Q: What surface of the target does the binder cover? The target is a pyridoxamine 5'-phosphate oxidase N-terminal domain-containing protein from Chloroflexota, and the binder is an antibody Fv.

Target sequence: MQMNPLPKEKLKDINDFLQQPLIARMATADMNGQPHVVPVWFGWDGETLWISSYSNTRKVIELEKNPKISVVIDEAKDNGENKGVIFEGVVELIREPRSFLHDQFVWIYTRYLGSDGILAAEPQSWIEDPHNLLIKLIPAKVISLYF

Starting heavy and light chains: VH: QVQLQESGAELVRPGASVKLSCKASGYSFTYSLMNWVKQRPGQGLEWIGNIYPESDKTNYNQKFKDKATLTVDKSSNTAYIQLSSPTSEDSAVYYCTRRGPQESYWGQGTTLTVSA VL: DIQLTQSPALMSASPGEKVTMTCSASSSVSLMYWYQQKPRSSPKPWIYLASNLQSGVPARFSGSGSGTSYSLTISSMEAEDAATYYCQQYSSDSVTFGGGTKLELK

Backbone model:
């Protein structure tokens, strides 16, 4: 299924916005419908939203049974017009191959830590952790705010 | 959720070796560094060192290299700090702490008192 | 080893005042963190990666800086903000804390 197309005039601005290392808030729900929302790190390649997470967390346990999510990425400004993007869709959990996960973790974490910061021992340990996985979202719906 | 449960307060005589523990749950203990931090009464925070449980590799603040020994037991998800030949200078609160990508978790702290 | 110098060591602010405290590094750092600590409590993570608020931290707090110069700002002081604030840098083989800034309610 093709992603809901973004308007041409907004597409560049939205892609530029998502290159900033903003904190995403990802909502999951258990099988009873109880929502859970947590901060996550992401990478956006223009088509797919990639999120890193550990397999032994509530968000991943919920996604294994209910793969529907909502993700908001927004800015905090004092001017009252906070740009934001909401993604909705069904995710896929990517646990292999390790070389692909490694490259994606390096990409995602470098967005937040920088090329020097990622060399520190703790980020290196996160990259190598076999419990670390990727949440893959090709959005079914994209909602833009203040673009 | 992530929890770091430290052992209870200790009162020891000078020179009597002591071993404090930090039991972890809710995260990947084997693949996350565990840090230890000291705080003397009314003073700031001092990093003692860390240990990577997967390999047992340790890094120490040079000040503590001959004082502290960091170990882990992976089967029980527990980190330890052993203090050799304690003196009154070792009386402090000892914290275990772990950092994930967005969040940092601290134990509640263990008060060690080295009596006269 | 990287030295972190916090300024001022002690400050006071009345409710509603803007508060700014600084953390200066002896050489460039890229992983900077802030902690809030109240008496008889463990340090609480407050700001991560210089500018991101930990969950539950009030929006009146902000962090900024890069390289050797970092700051923590409270846009409008509240009584509950009285505490000691520590900066921390993290590198591949060492961790350093600043000496702390004690913020008192005036």

A: It covers a largely hydrophobic patch around the target's Ile23, Val40, Trp41, Tyr112 and Leu113, and a neighbouring stretch of helix and loop from Gly117 to His131, which includes the acidic Glu122 and Asp129. Numbering is sequential along each chain, with no antibody numbering scheme, and binder residues are marked heavy or light. All structures and binding effects here are computed, not measured. Each variant is compared with the template, the best design up to that point.

Q: In which direction does heavy Asn35Tyr push binding?

A: Steeply downward, the prediction says. In the template, this CDR-H1 asparagine hydrogen-bonds to the target's Glu122. The tyrosine variant has no reliable pose, so its contacts are unknown. Tyrosine can also donate a hydrogen bond, but its ring is probably too large for the site.

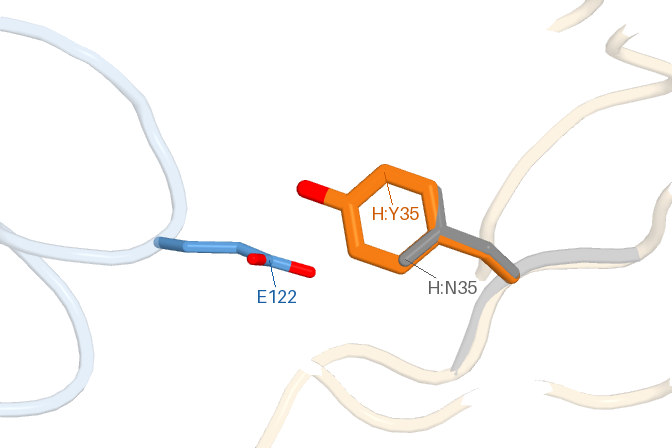
Heavy Asn35Tyr, laid onto the template's pose, is shown by target Glu122, with the old side chain gray, the new one orange and the target blue. Each close-up shows one of several predicted models, with close polar atoms joined by dashes; the text counts only contacts that most of the models share.

Q: Is heavy Asn35Phe tolerated without loss of affinity?

A: No, predicted affinity falls, and again the complex cannot be placed with confidence. Phenylalanine adds bulk and has no polar group to replace the amide's bond to the target's Glu122. Either could contribute.

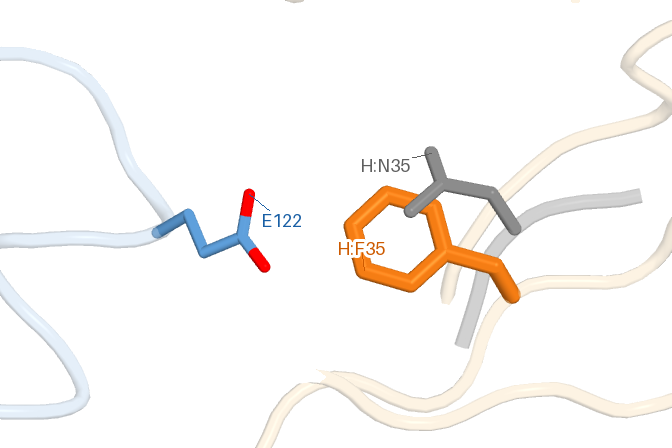
Heavy Asn35Phe is shown with target Glu122.

Q: State whether heavy Arg99Tyr is favourable or unfavourable for binding.

A: Neither; it looks neutral in the model. This CDR-H3 position has a backbone hydrogen bond to the target's Trp126, which survives the substitution. Tyrosine also rests against the target's Glu122, to no clear benefit. The main chain seems to matter more here than the positive charge, and the template keeps its arginine.

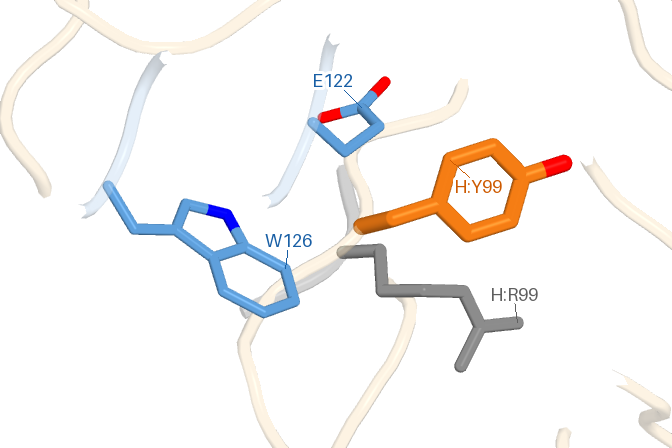
Heavy Arg99Tyr is shown with target Glu122 and Trp126.

Q: Is complex formation with the target favoured or disfavoured by heavy Asn35Lys?

A: It is predicted to be strongly disfavoured. Lysine could in principle turn the hydrogen bond with the target's Glu122 into a salt bridge, yet no dependable pose emerges. Tyrosine, phenylalanine and lysine all reach farther than asparagine, which suggests that the site needs a short polar side chain.

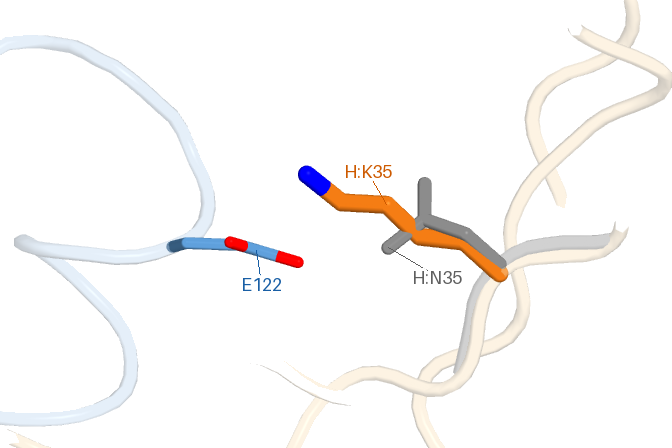
Heavy Asn35Lys, laid onto the template's pose, is shown with target Glu122.

Q: Assess whether the heavy Leu33Thr variant is likely to gain or lose affinity for the target.

A: It is predicted to lose a great deal. This CDR-H1 leucine lies against the target's Ala121 and Glu122, whereas the variant's binding mode is uncertain. Threonine is shorter and more polar, so it probably cannot cover the same nonpolar surface.

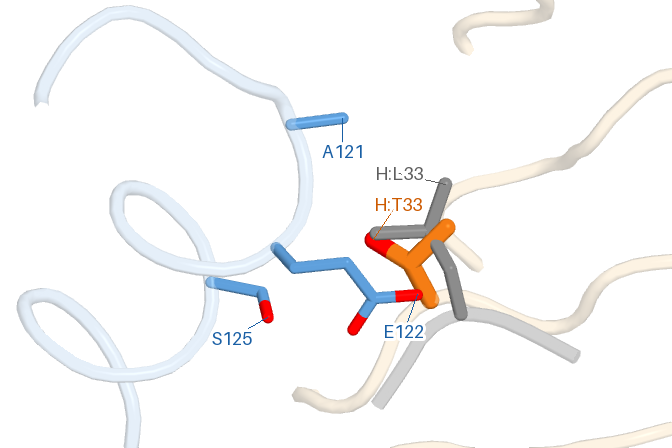
Heavy Leu33Thr is shown with target Ala121, Glu122 and Ser125.

Q: Which way does heavy Ser28Thr push binding?

A: Sharply downward in the calculation. The serine, also in CDR-H1, hydrogen-bonds to the target's Asp129 and His131. Threonine keeps a hydroxyl, but the model finds no trustworthy pose. The extra methyl group may crowd the site or turn the hydroxyl away from its partners.

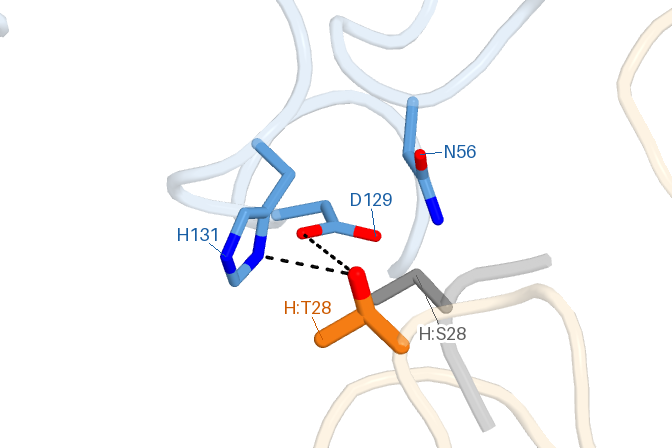
Heavy Ser28Thr is shown with target Asn56, Asp129 and His131.

Q: Is heavy Ser28Val tolerated without loss of affinity?

A: No, the predicted loss is large, and the pose is unresolved. Valine is branched like threonine and lacks a hydroxyl to offer the target's Asp129 and His131. Since threonine also fares badly, shape may matter as well as polarity.

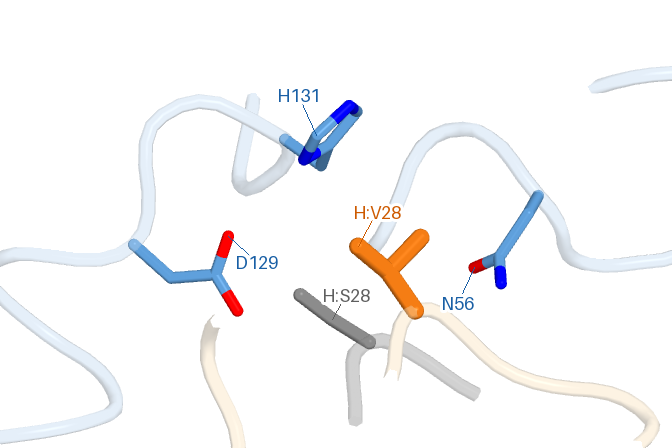
Heavy Ser28Val is shown with target Asn56, Asp129 and His131.

Q: Is heavy Gln102Met favourable or unfavourable for binding?

A: Favourable, as modelled. The CDR-H3 glutamine sits against the target's Val40 and Trp41. Methionine keeps both contacts and reaches Pro39 too, although light Leu49 loses touch with the target's Tyr112. A flexible nonpolar side chain plausibly suits this hydrophobic patch better than an amide does. This variant becomes the template.

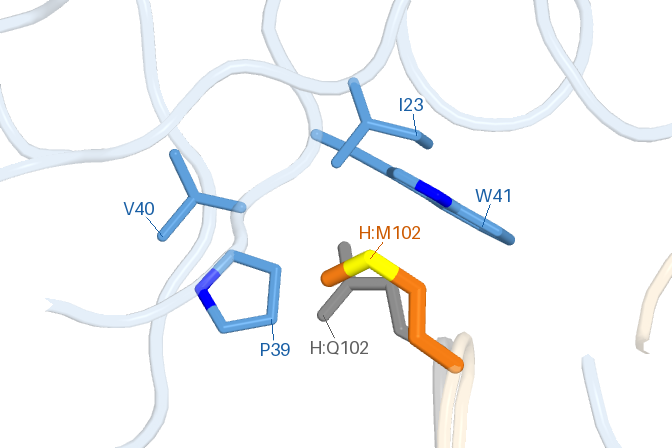
Heavy Gln102Met is shown with target Ile23, Pro39, Val40 and Trp41.

Q: Is complex formation favoured or disfavoured by light Leu49Glu?

A: Heavily disfavoured, according to the prediction. This CDR-L2 leucine nestles against the target's Trp41 and Leu113. The glutamate variant yields no credible pose, probably because a carboxylate is costly to bury against these hydrophobic side chains.

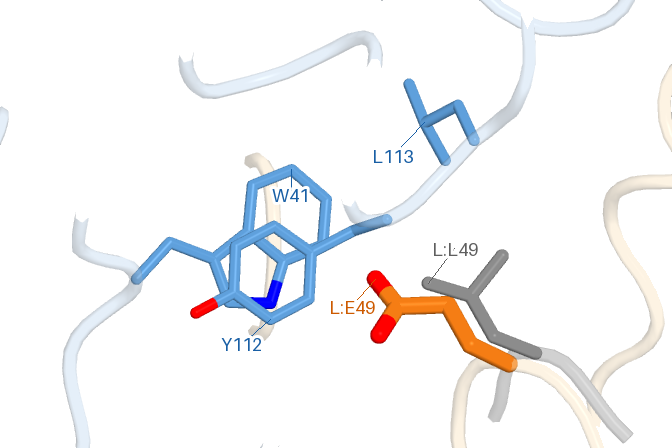
Light Leu49Glu is shown with target Trp41, Tyr112 and Leu113.

Q: Assess whether heavy Met102Pro is likely to gain or lose affinity.

A: A large loss is expected. Proline still meets the target's Pro39 and Trp41, but trades Val40 for Ile23. Elsewhere, heavy Arg99 gains a salt bridge to the target's Glu122, light Leu49 regains target Tyr112, and light Tyr90 shifts from target Glu122 to Ala120. These contacts hardly explain so large a drop. Proline's restricted backbone may strain CDR-H3.

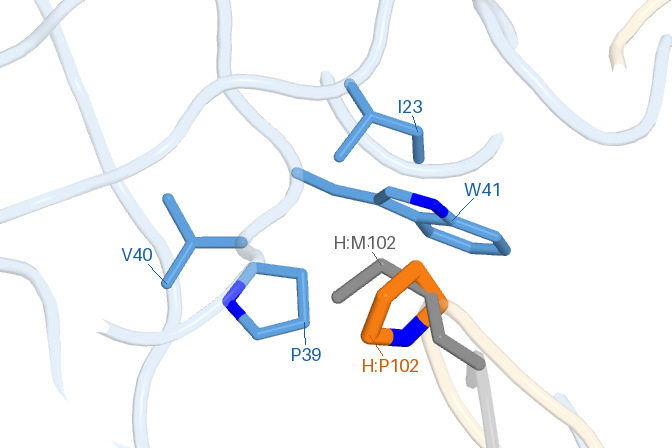
Heavy Met102Pro is shown with target Ile23, Pro39, Val40 and Trp41.

Q: In which direction does light Tyr48Ile push binding?

A: Downward, by the model's estimate. This framework tyrosine only grazes the target's Ile23 and Trp41, and isoleucine makes no lasting contact. Heavy Ser28 loses its bond to the target's His131, while heavy Met102 and light Leu31 let go of target Val40 and Gly117, respectively. In exchange, heavy Arg99 forms a salt bridge with target Glu122 and leans on Trp126, and light Ser30 hydrogen-bonds to the backbone of target Leu113. Such scattered changes suggest that the tyrosine helps position the surrounding loops.

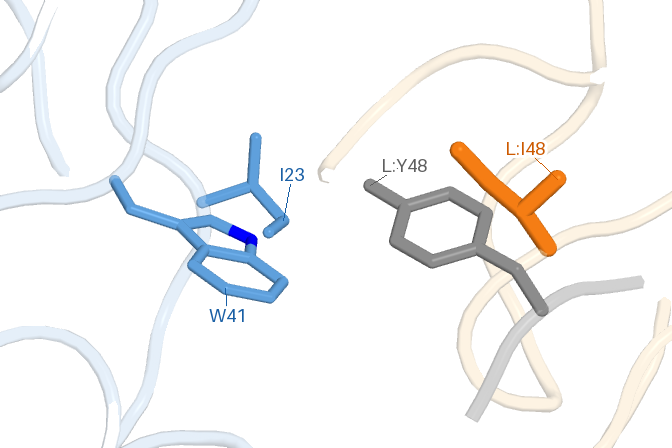
Light Tyr48Ile is shown with target Ile23 and Trp41.

Q: Is heavy Ser28Lys tolerated without loss of affinity?

A: No, computed affinity drops sharply, with no well-defined pose. A positive charge might seem a good match for the target's Asp129, but lysine is much longer than serine. Together with threonine and valine, it points to a site that needs a small hydrogen-bonding side chain.

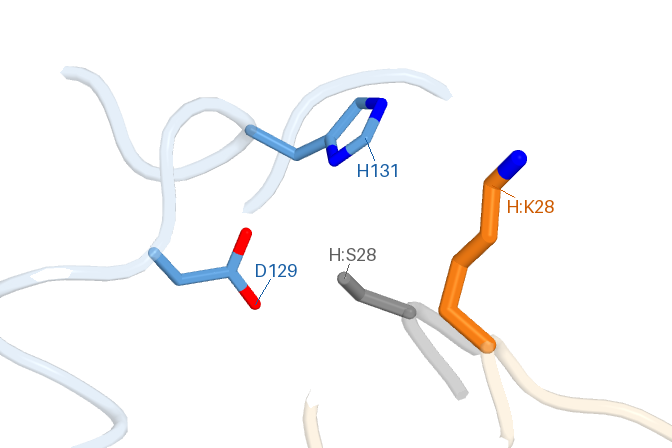
Heavy Ser28Lys is shown with target Asp129 and His131.

Q: State whether light Leu31Trp is favourable or unfavourable for binding.

A: Neither; predicted binding is about the same. This CDR-L1 leucine touches the target's Leu113 and Gly117, and tryptophan retains only Leu113, which light Leu49 no longer reaches. Light Tyr90 picks up target Ala120. Heavy Tyr52 gains a hydrogen bond to the target's Glu128, but heavy Glu54 comes near that same negative charge. The gains and losses may cancel, and leucine stays.

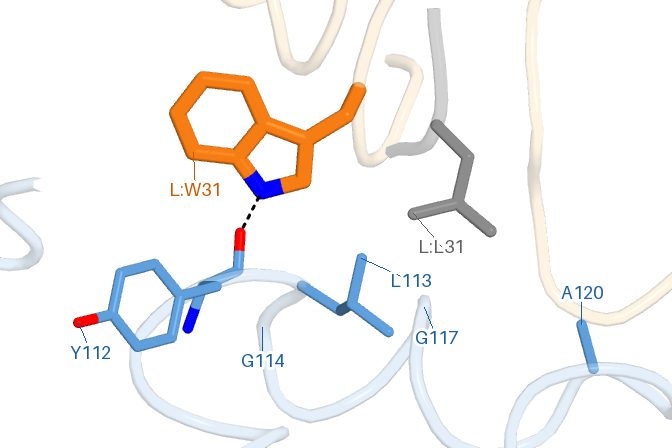
Light Leu31Trp is shown with target Tyr112, Leu113, Gly114, Gly117 and Ala120.

Q: Is complex formation favoured or disfavoured by heavy Gly100Pro?

A: Strongly disfavoured in the prediction. This CDR-H3 glycine merely brushes the target's Trp126, and the proline variant cannot be positioned reliably. Glycine permits backbone angles that proline forbids, so the substitution may distort the loop that presents heavy Arg99, Pro101 and Met102.

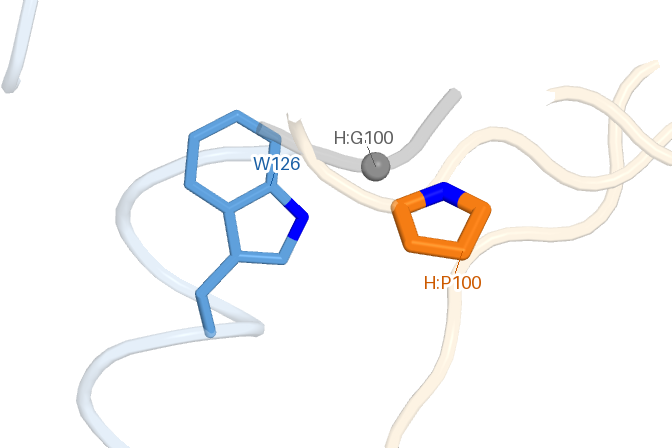
Heavy Gly100Pro is shown with target Trp126.

Q: Assess whether the light Tyr90Leu variant is likely to gain or lose affinity.

A: It is likely to gain, the model indicates. Both side chains at this CDR-L3 position lie against the target's Glu122, so the contacts do not explain the improvement. The smaller leucine may simply fit more comfortably. The variant becomes the template, with heavy Met102 retained.

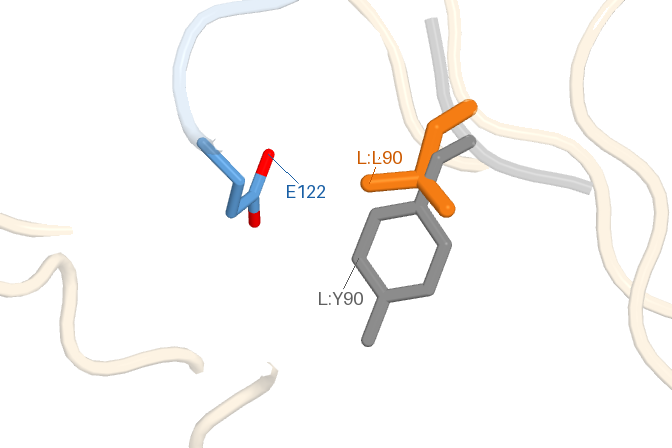
Light Tyr90Leu is shown with target Glu122.

Q: In which direction does heavy Pro101Glu push binding?

A: Nowhere; predicted binding stays roughly put. The CDR-H3 proline rests on the target's Trp41 and Trp126. Glutamate keeps both contacts and also touches and hydrogen-bonds to target Tyr109, while heavy Tyr31 gains a backbone hydrogen bond to target Ser125. The new bonds may only repay the cost of taking a charge out of water. The template keeps proline.

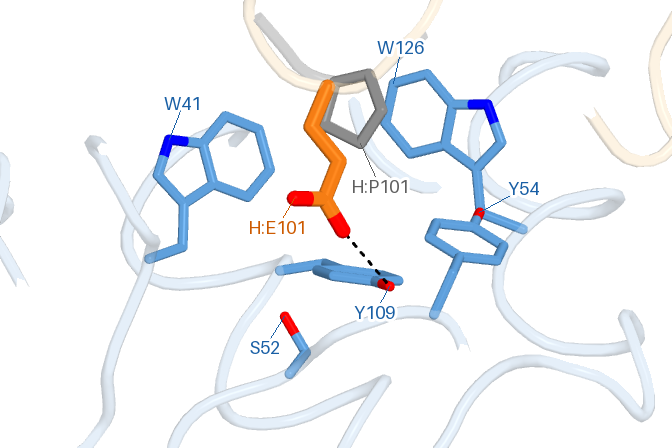
Heavy Pro101Glu is shown with target Trp41, Ser52, Tyr54, Tyr109 and Trp126.

Q: Is heavy Met102Pro tolerated without loss of affinity when the template carries light Leu90?

A: No, the predicted loss is again large. Methionine here spans the target's Ile23, Pro39, Val40 and Trp41, whereas proline holds only Trp41, and light Leu90 loses target Glu122. Heavy Arg99 gains a salt bridge to that glutamate, heavy Pro101 meets target Tyr54, and light Asn52 meets target Ile23, but these do not compensate. On both templates, proline seems too short or too rigid to replace methionine.

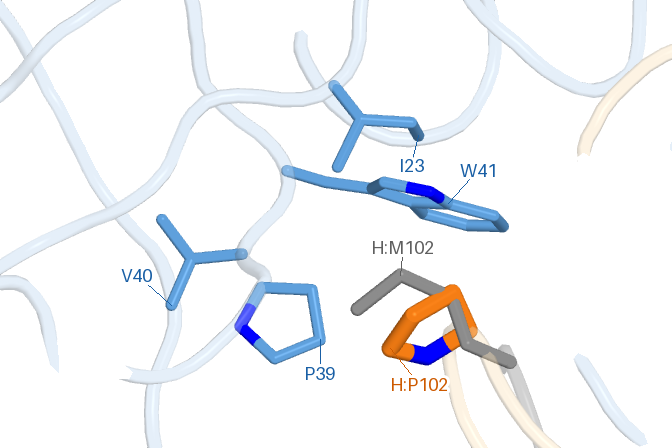
Heavy Met102Pro is shown with target Ile23, Pro39, Val40 and Trp41.

Q: Which design comes out best overall?

A: The one carrying heavy Gln102Met/light Tyr90Leu. It is predicted to bind far better than the starting design, and its interface is modelled with confidence.

Final heavy and light chains: VH: QVQLQESGAELVRPGASVKLSCKASGYSFTYSLMNWVKQRPGQGLEWIGNIYPESDKTNYNQKFKDKATLTVDKSSNTAYIQLSSPTSEDSAVYYCTRRGPMESYWGQGTTLTVSA VL: DIQLTQSPALMSASPGEKVTMTCSASSSVSLMYWYQQKPRSSPKPWIYLASNLQSGVPARFSGSGSGTSYSLTISSMEAEDAATYYCQQLSSDSVTFGGGTKLELK

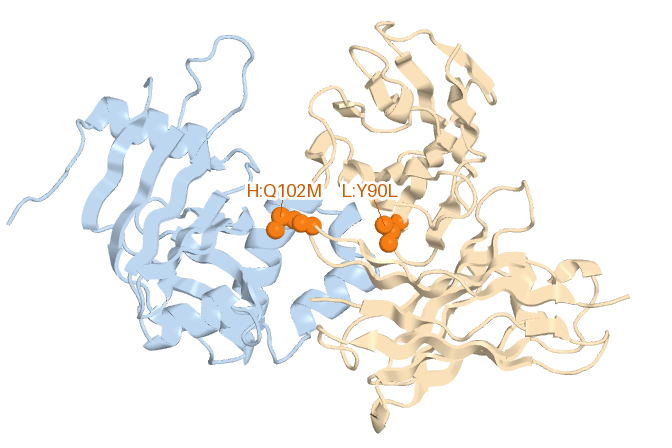
The whole final complex is shown with the target pale blue, the binder pale orange and the side chains of heavy Gln102Met/light Tyr90Leu as orange spheres.

Q: What does this target want from a binder?

A: The predictions favour nonpolar side chains on its hydrophobic patch: a flexible methionine at heavy 102 across the target's Ile23, Pro39, Val40 and Trp41, and leucine at light 49 against Trp41 and Leu113. Around the target's Glu122, they favour leucine at heavy 33 and light 90. The acidic residues are best met by short hydrogen-bonding side chains, heavy Asn35 for target Glu122 and heavy Ser28 for target Asp129. Heavy Gly100 and light Tyr48 seem worth keeping for loop shape, while heavy 99, heavy 101 and light 31 each accept a quite different side chain without predicted gain.

The predictions argue against larger side chains at heavy 28 and 35, even lysine, against threonine at heavy 33, against a negative charge at light 49, and against proline at heavy 100 or 102. An added contact is not enough in itself: the salt bridge from heavy Arg99 to the target's Glu122 appears only in variants predicted to bind worse.